Editing a nanobody against an HRDC domain-containing protein

The target is an HRDC domain-containing protein from Lactococcus formosensis: MNRGLLKMRRLSGGCFAFGLSGDGLAHLLNPKPLLAQPPEFSRADILRFEQELTLFEQLRVWRSHATRRLRERYLGLQVFEVATNFILKRIAHERPHTMEDLDDYGLSEEVLKNYGKEILELIHEAD

The starting nanobody, numbered sequentially, is: EVQLVESGGGVVQPGGSLRLSCVASRIIKRLKAMAWYRQTPGNQRDWLATIISERNKLYADSVKGRFTVSRDNAKNTVYLQMNSLRPEDTALYYCRDEVGDYWGQGTLVTVSS

A model of the two together, with the target as the first chain:
């Protein structure tokens, strides 16, 4: 995507090495933060994270099958061309509930038309 | 360690039915996406069905309408109901965890008179 590529070039040749920035390096060198204790997560927070991870993993399996099906028409299609991991993680976290909401995530018209209902069904069952 | 154990295979006449079971070890706390495959000698494993969630089930064209995948989360078990069996359904049947890429050892189904 042209806008994403421009942001990457501006920051660095490998700009999504943000995790390799000075801030990321500092955290890796001293994983125990300078703060006294990391915050505790509630049971509700842990459950929400586990549900989000579960939905993300289900979406990855869905993407694999959708990609295989689409390869009948688009030779050499890669899974990230159907949906990037970033898009799937956003979907798993934010849980759009309508086709109108889902349209804002950067999925192609081909993917939305053919698979939007499947994605929404997975989200609905995760609720 | 993760273990998947298939059962329910056997010998059945053409037109008959069988139900296969796959029990996942308790290390897999939650079934996420589970699949069934089958294999004949000298061939690659053929995908048959995947259950991603209770409402999201996928089938290969060769078994659509005859096979049904389902699961019981309380028993950590996935099922394959096979109806209208044909001699060409004779194969070793495998359960797979598609998230973790774990396989069972298989259960043999023979469709013969």
């Amino acid at each position: 995507m042209n806008r994403g590529l421009l942001k990457m070039r501006r920051l660095s040749g490998g700009c999504f090495a943000f995790g390799l920035s000075g801030d990321g390096l500092a955290h890796l060198l001293n994983p125990k933060p300078l703060l006294a204790q990391p915050p505790e997560f509630s049971r509700a927070d842990i459950l929400r994270f586990e549900q989000e991870l579960t939905l993300f993993e289900q979406l990855r399996v869905w993407r694999s099958h959708a990609t295989r099906r689409l390869r009948e028409r688009y030779l050499g299609l890669q899974v990230f061309e159907v949906a990037t991991n970033f898009i799937l993680k956003r979907i798993a976290h934010e849980r759009p509930h309508t086709m109108e909401d889902l349209d804002d995530y950067g999925l192609s018209e081909e993917v939305l038309k053919n698979y939007g209902k499947e994605i929404l069904e997975l989200i609905h069952e995760a609720d | 360690e993760v273990q998947l154990v298939e059962s329910g295979g056997g010998v059945v006449q053409p037109g008959g039915s069988l139900r296969l079971s796959c029990v996942a070890s308790r290390i897999i706390k939650r079934l996420k996406a589970m699949a069934w495959y089958r294999q004949t000698p000298g061939n690659q494993r053929d995908w048959l069905a995947t259950i991603i969630s209770e409402r999201n089930k996928l089938y290969a064209d060769s078994v659509k309408g005859r096979f049904t995948v389902s699961r019981d989360n309380a028993k950590n078990t996935v099922y394959l109901q096979m109806n209208s069996l044909r001699p060409e359904d004779t194969a070793l049947y495998y359960c797979r965890d598609e998230v973790g890429d774990y396989w069972g050892q298989g259960t043999l189904v023979t469709v013969s008179s």

Nothing here is measured: every structure and every effect on binding is a model's prediction.

What does A33I+L58I do to the nanobody's binding strength? Predicted strength falls sharply. In the starting binder, CDR1's A33 rests against target V61, and CDR2's L58 against target H65. The variant has no reliable pose, but isoleucine branches close to the backbone and may fit either spot poorly.

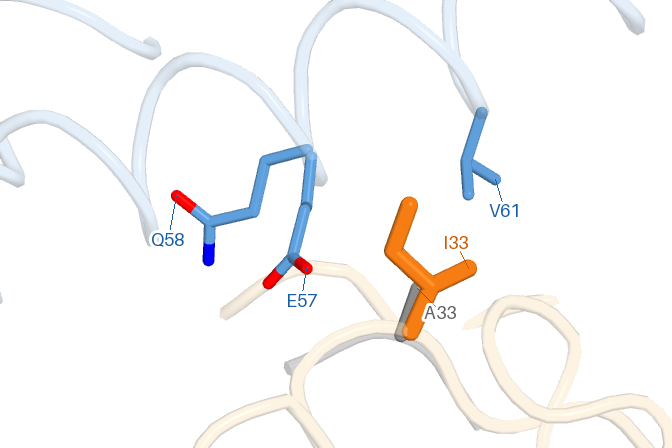
A33I on the earlier pose near target E57, Q58 and V61, with the old side chain gray, the new orange and the target's residues blue. Dashes in these pictures mark polar contacts in a single prediction; the text goes by what most predictions agree on, which may be fewer bonds.

Is R30P+S53D likely to hurt the interaction? Yes, badly, the prediction says, and no trustworthy pose emerges. Proline gives up CDR1's salt bridge from R30 to target E50 and its hydrogen bond to target T54. In CDR2, S53 hydrogen-bonds to target E125, which would probably repel an aspartate.

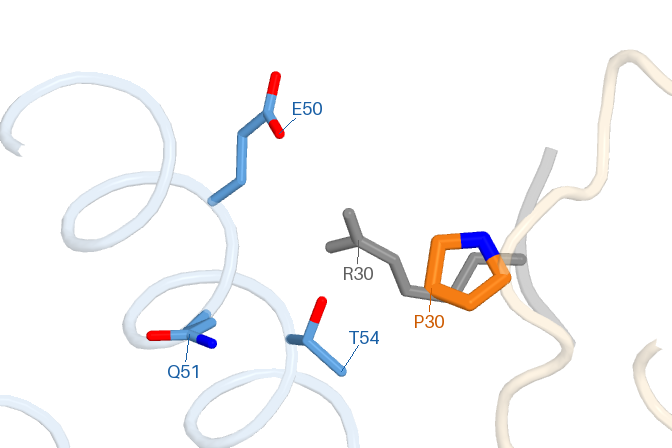
R30P on the earlier pose, near target E50, Q51 and T54.

Does L58R+E98V leave affinity intact? No, predicted affinity plunges, and the pose becomes uncertain. Binder L58 lies against target H65, while CDR3's E98 hydrogen-bonds to that histidine and touches target V61. Arginine brings charge to a leucine's packing site and valine shortens the reach from CDR3; either could be responsible.

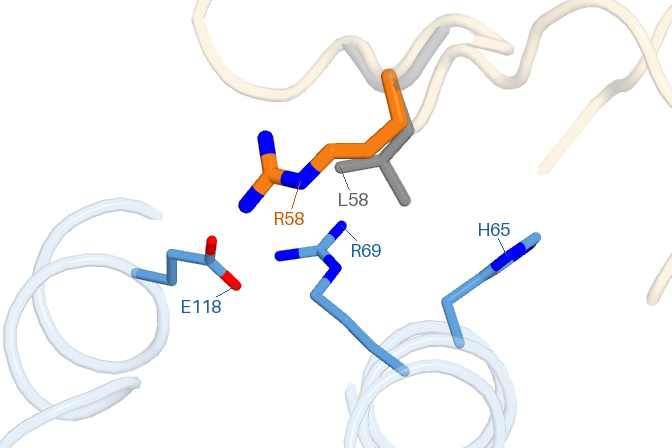
L58R on the earlier pose, near target H65, R69 and E118.

Is L31G+N56L tolerated without loss of affinity? Yes, and predicted affinity improves greatly. CDR1's L31 has no steady contact, while glycine grazes target T54 and Q58. In CDR2, N56 touches target L122, and leucine adds target E118, plausibly a better nonpolar match. Although binder K32 loses its backbone hydrogen bond to target Q58 and binder E98 leaves target V61, this becomes the running best.

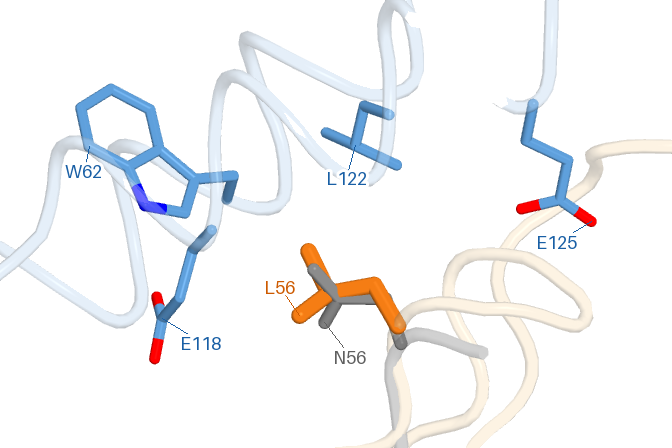
N56L near target W62, E118, L122 and E125.

How does K32D+L56Y fare against the running best? Far worse in the prediction, with no dependable pose. Binder K32 only brushes target E57, but aspartate would put like charges close together. Tyrosine may also be too large for the place binder L56 fills against target E118 and L122.

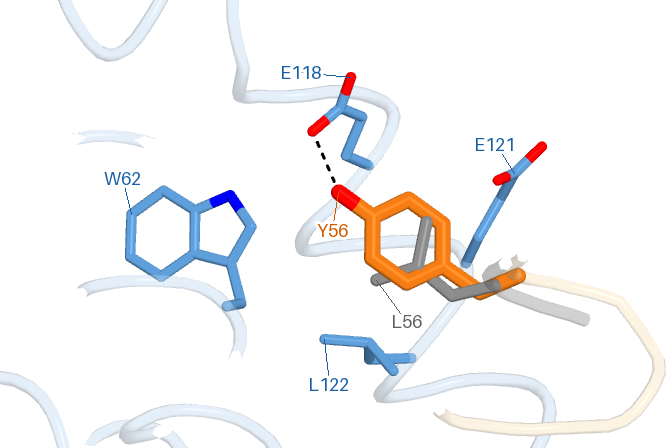
L56Y near target W62, E118, E121 and L122.

If the running best acquires A33F+V99F, which way does binding move? Steeply downward, by the model's estimate. Binder A33 meets target V61, and CDR3's V99 meets target E57. Aromatic rings may overcrowd this helix face, though the pose is too uncertain to show it.

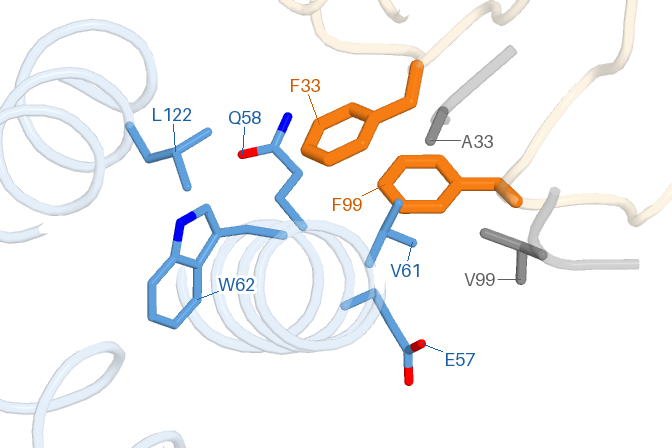
A33F+V99F near target E57, Q58, V61 and W62.

What is the impact of R55Y+L56M? Predicted binding weakens greatly. Tyrosine keeps the backbone hydrogen bond and packing that CDR2's R55 makes with target E125, but loses its salt bridge to target E121. Methionine keeps leucine's partners and adds E121, while binder I52 loses touch with target L122. The lost charge pairing or the disturbed packing could explain the drop.

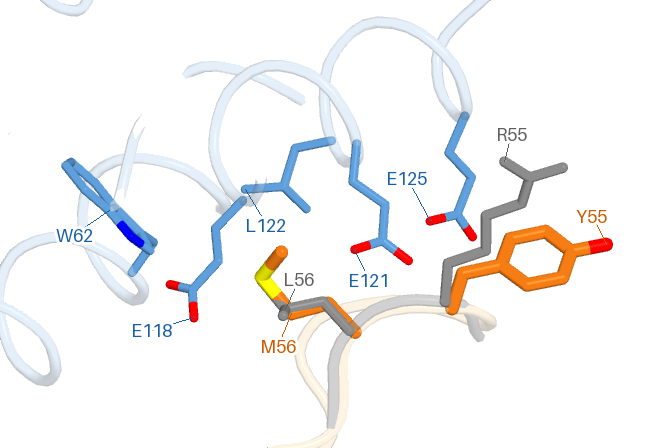
R55Y+L56M near target E118, E121, L122 and E125, with the old binder laid onto the new pose.

Would R55G+V99H harm the interaction? Yes, the model expects weaker binding. Glycine retains binder R55's backbone bond to target E125, but neither its packing there nor its salt bridge to target E121. Binder E54 loses its own backbone bond to E125. Histidine adds target V61 to valine's contact with target E57, apparently too little to compensate.

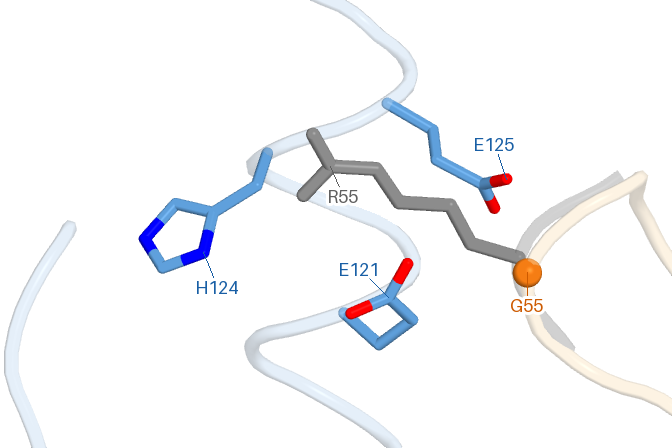
R55G near target E121, H124 and E125.

Does affinity survive I52Y+S53D? No, computed affinity collapses, leaving no credible pose. CDR2's I52 nestles among target Q58, V61, W62 and L122, with a backbone hydrogen bond to Q58. Tyrosine may overfill that largely hydrophobic patch, and aspartate again replaces the serine facing target E125.

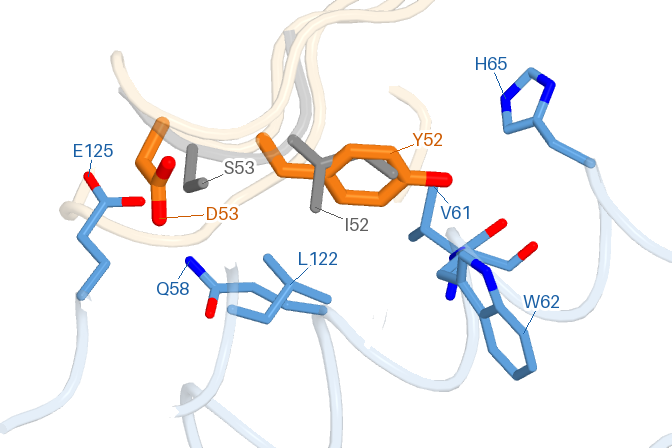
I52Y+S53D on the earlier pose, near target Q58, W62, L122 and E125.

Can the binder take T50V+S53D without losing affinity? No, the predicted loss is large and the pose unresolved. Valine resembles CDR2's T50 in shape but lacks the hydroxyl that hydrogen-bonds to target H65. S53D recurs, which makes repulsion from target E125 a reasonable suspect, although that edit never appears alone.

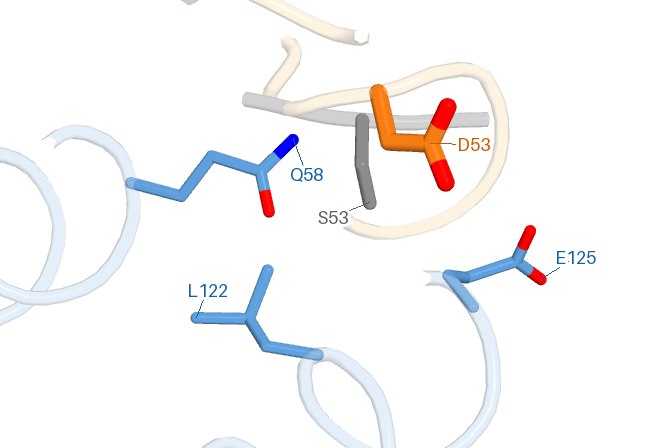
S53D near target Q58, L122 and E125.

How does I28S+A33P compare with the running best? It is predicted to bind better, and becomes the new running best. CDR1 position 28 has no steady contact before or after. Proline keeps alanine's contact with target V61 and adds target Q58, while binder E98 regains V61. A compact ring may fill this space and stiffen the loop, though the serine could also contribute.

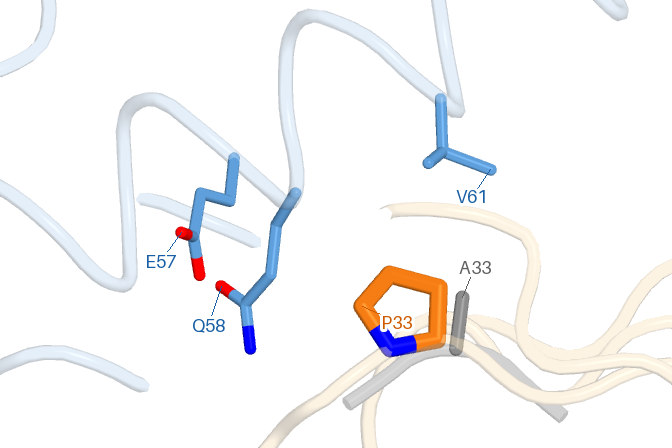
A33P near target E57, Q58 and V61.

Suppose we add P33D+E54G: where does binding go? Far down, the model predicts, without settling on a pose. Aspartate puts charge where binder P33 sits against target Q58 and V61. Binder E54 bonds to target E125 through its backbone, which glycine could still do, but extra flexibility might loosen CDR2.

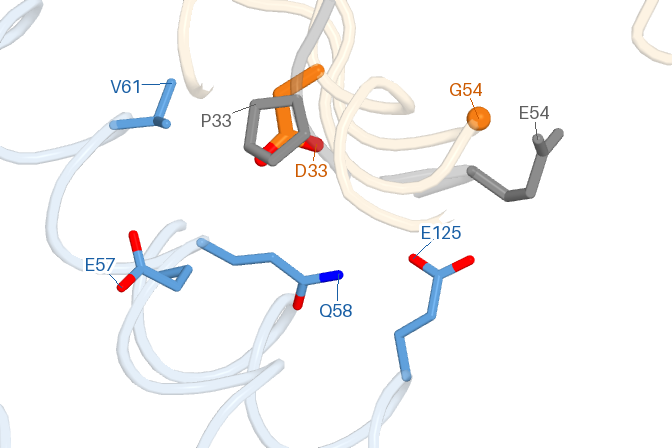
P33D+E54G near target E57, Q58, V61 and E125.

What effect does I52R+R55K have on binding strength? A large predicted decrease, with no reliable placement. Arginine brings a long, charged side chain to binder I52's hydrophobic patch around target W62 and L122. Lysine looks milder: binder R55 now holds only target E125, by packing and a backbone bond. Still, the effects cannot be separated.

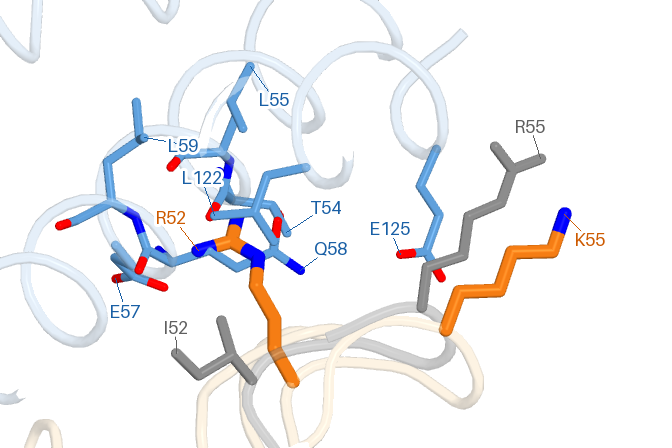
I52R+R55K on the earlier pose, near target Q58, L122 and E125.

Should we expect K29V+E98L to hurt? No, predicted binding stays about the same, and the running best stands. CDR1 position 29 makes no steady contact with either side chain. Leucine preserves binder E98's packing on target V61 but drops its hydrogen bond to target H65, suggesting that bond is dispensable, unless K29V offsets the loss.

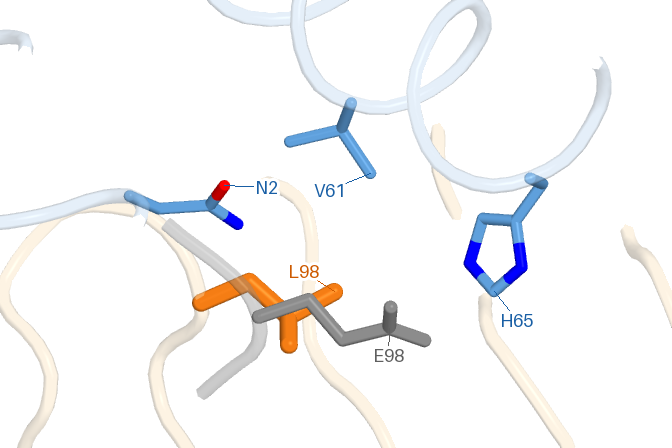
E98L near target N2, V61 and H65.

Is affinity preserved with S53Y+V99K? No, it drops steeply in the prediction, and the pose is doubtful. Lysine could in principle pair with target E57, which binder V99 touches. But tyrosine may be too bulky to reproduce binder S53's hydrogen bond to target E125.

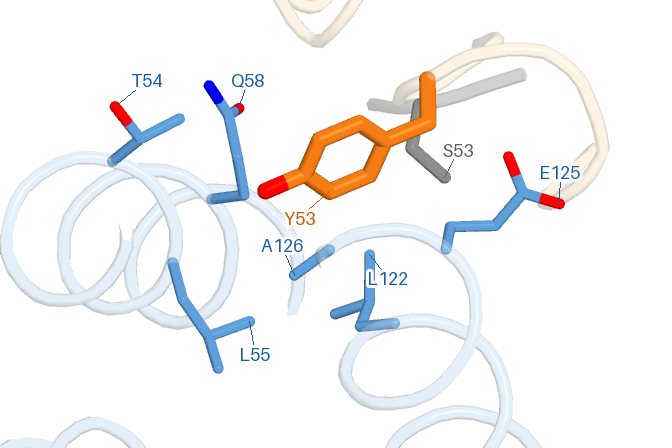
S53Y near target Q58, L122, E125 and A126.

Is I52Y+L56Y tolerated? No, much of the predicted affinity is lost, along with any convincing pose. Binder I52 and L56 both lean on target L122, so the paired rings may crowd the same patch. Each tyrosine has also appeared in an earlier candidate that ranked poorly.

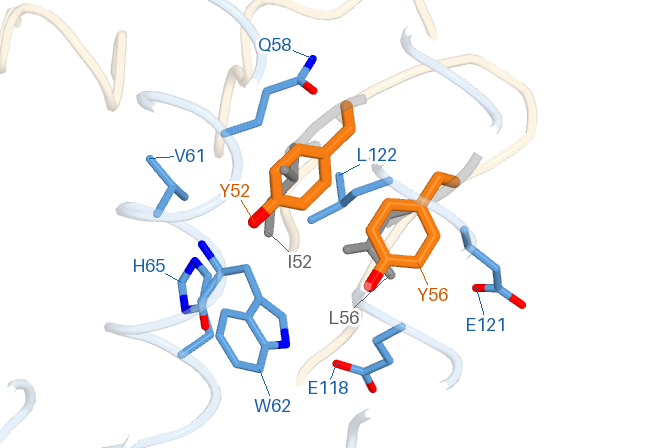
I52Y+L56Y near target V61, W62, E118 and L122.

How does K29V+K32R fare? Better, by prediction, and it becomes the running best. Neither CDR1 position touches the target steadily, before or after, so the contacts do not explain the gain. K29V brought no net gain alongside E98L, which hints at K32R without isolating it.

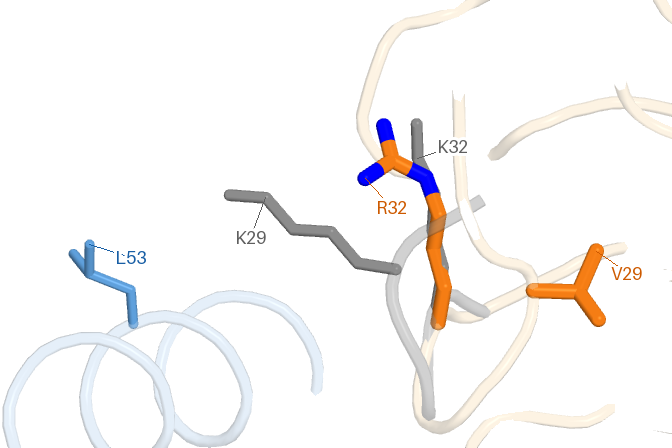
K29V+K32R with target L53.

If the running best picks up S53F+R55N, which direction does binding take? Sharply downward, the model says, offering no firm pose. Phenylalanine cannot make binder S53's hydrogen bond to target E125, and asparagine offers less surface than binder R55 to lay against that glutamate.

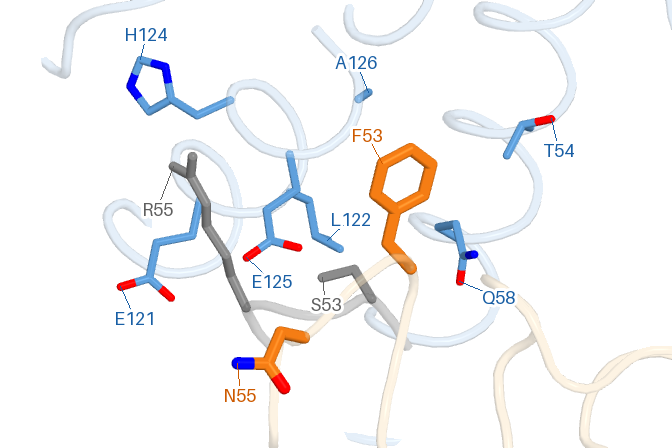
S53F+R55N near target E121, L122, H124 and E125.

The best design overall carries I28S+K29V+L31G+K32R+A33P+N56L. It has a confidently modelled interface and is predicted to bind far better than the start: EVQLVESGGGVVQPGGSLRLSCVASRISVRGRPMAWYRQTPGNQRDWLATIISERLKLYADSVKGRFTVSRDNAKNTVYLQMNSLRPEDTALYYCRDEVGDYWGQGTLVTVSS

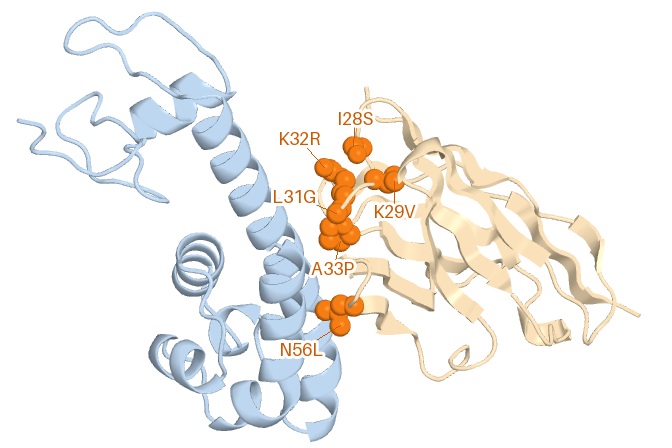
The final complex, with the target pale blue, the binder pale orange and side chains that differ from the start as orange spheres.

So what does this target want? The predictions favor modestly sized nonpolar side chains against its helices: binder I52 among target Q58, V61, W62 and L122, binder L56 on target E118 and L122, and binder P33 on target Q58 and V61. Binder G31 adds a backbone hydrogen bond to target Q58, and binder V99 rests on target E57.

Target E125 appears to want the small hydroxyl of binder S53, backed by backbone bonds from binder E54 and R55 and the arginine's long side chain. Target H65 takes a hydrogen bond from binder T50 and packing from binder L58 and framework W47. Binder position 98, over target V61, seems to accept glutamate or leucine.

The predictions argue against aromatic rings at binder positions 33, 52, 53, 56 and 99, charge at 33 or 52, and an acid facing target E125. Since every candidate pairs its edits, these preferences remain inferences about individual positions.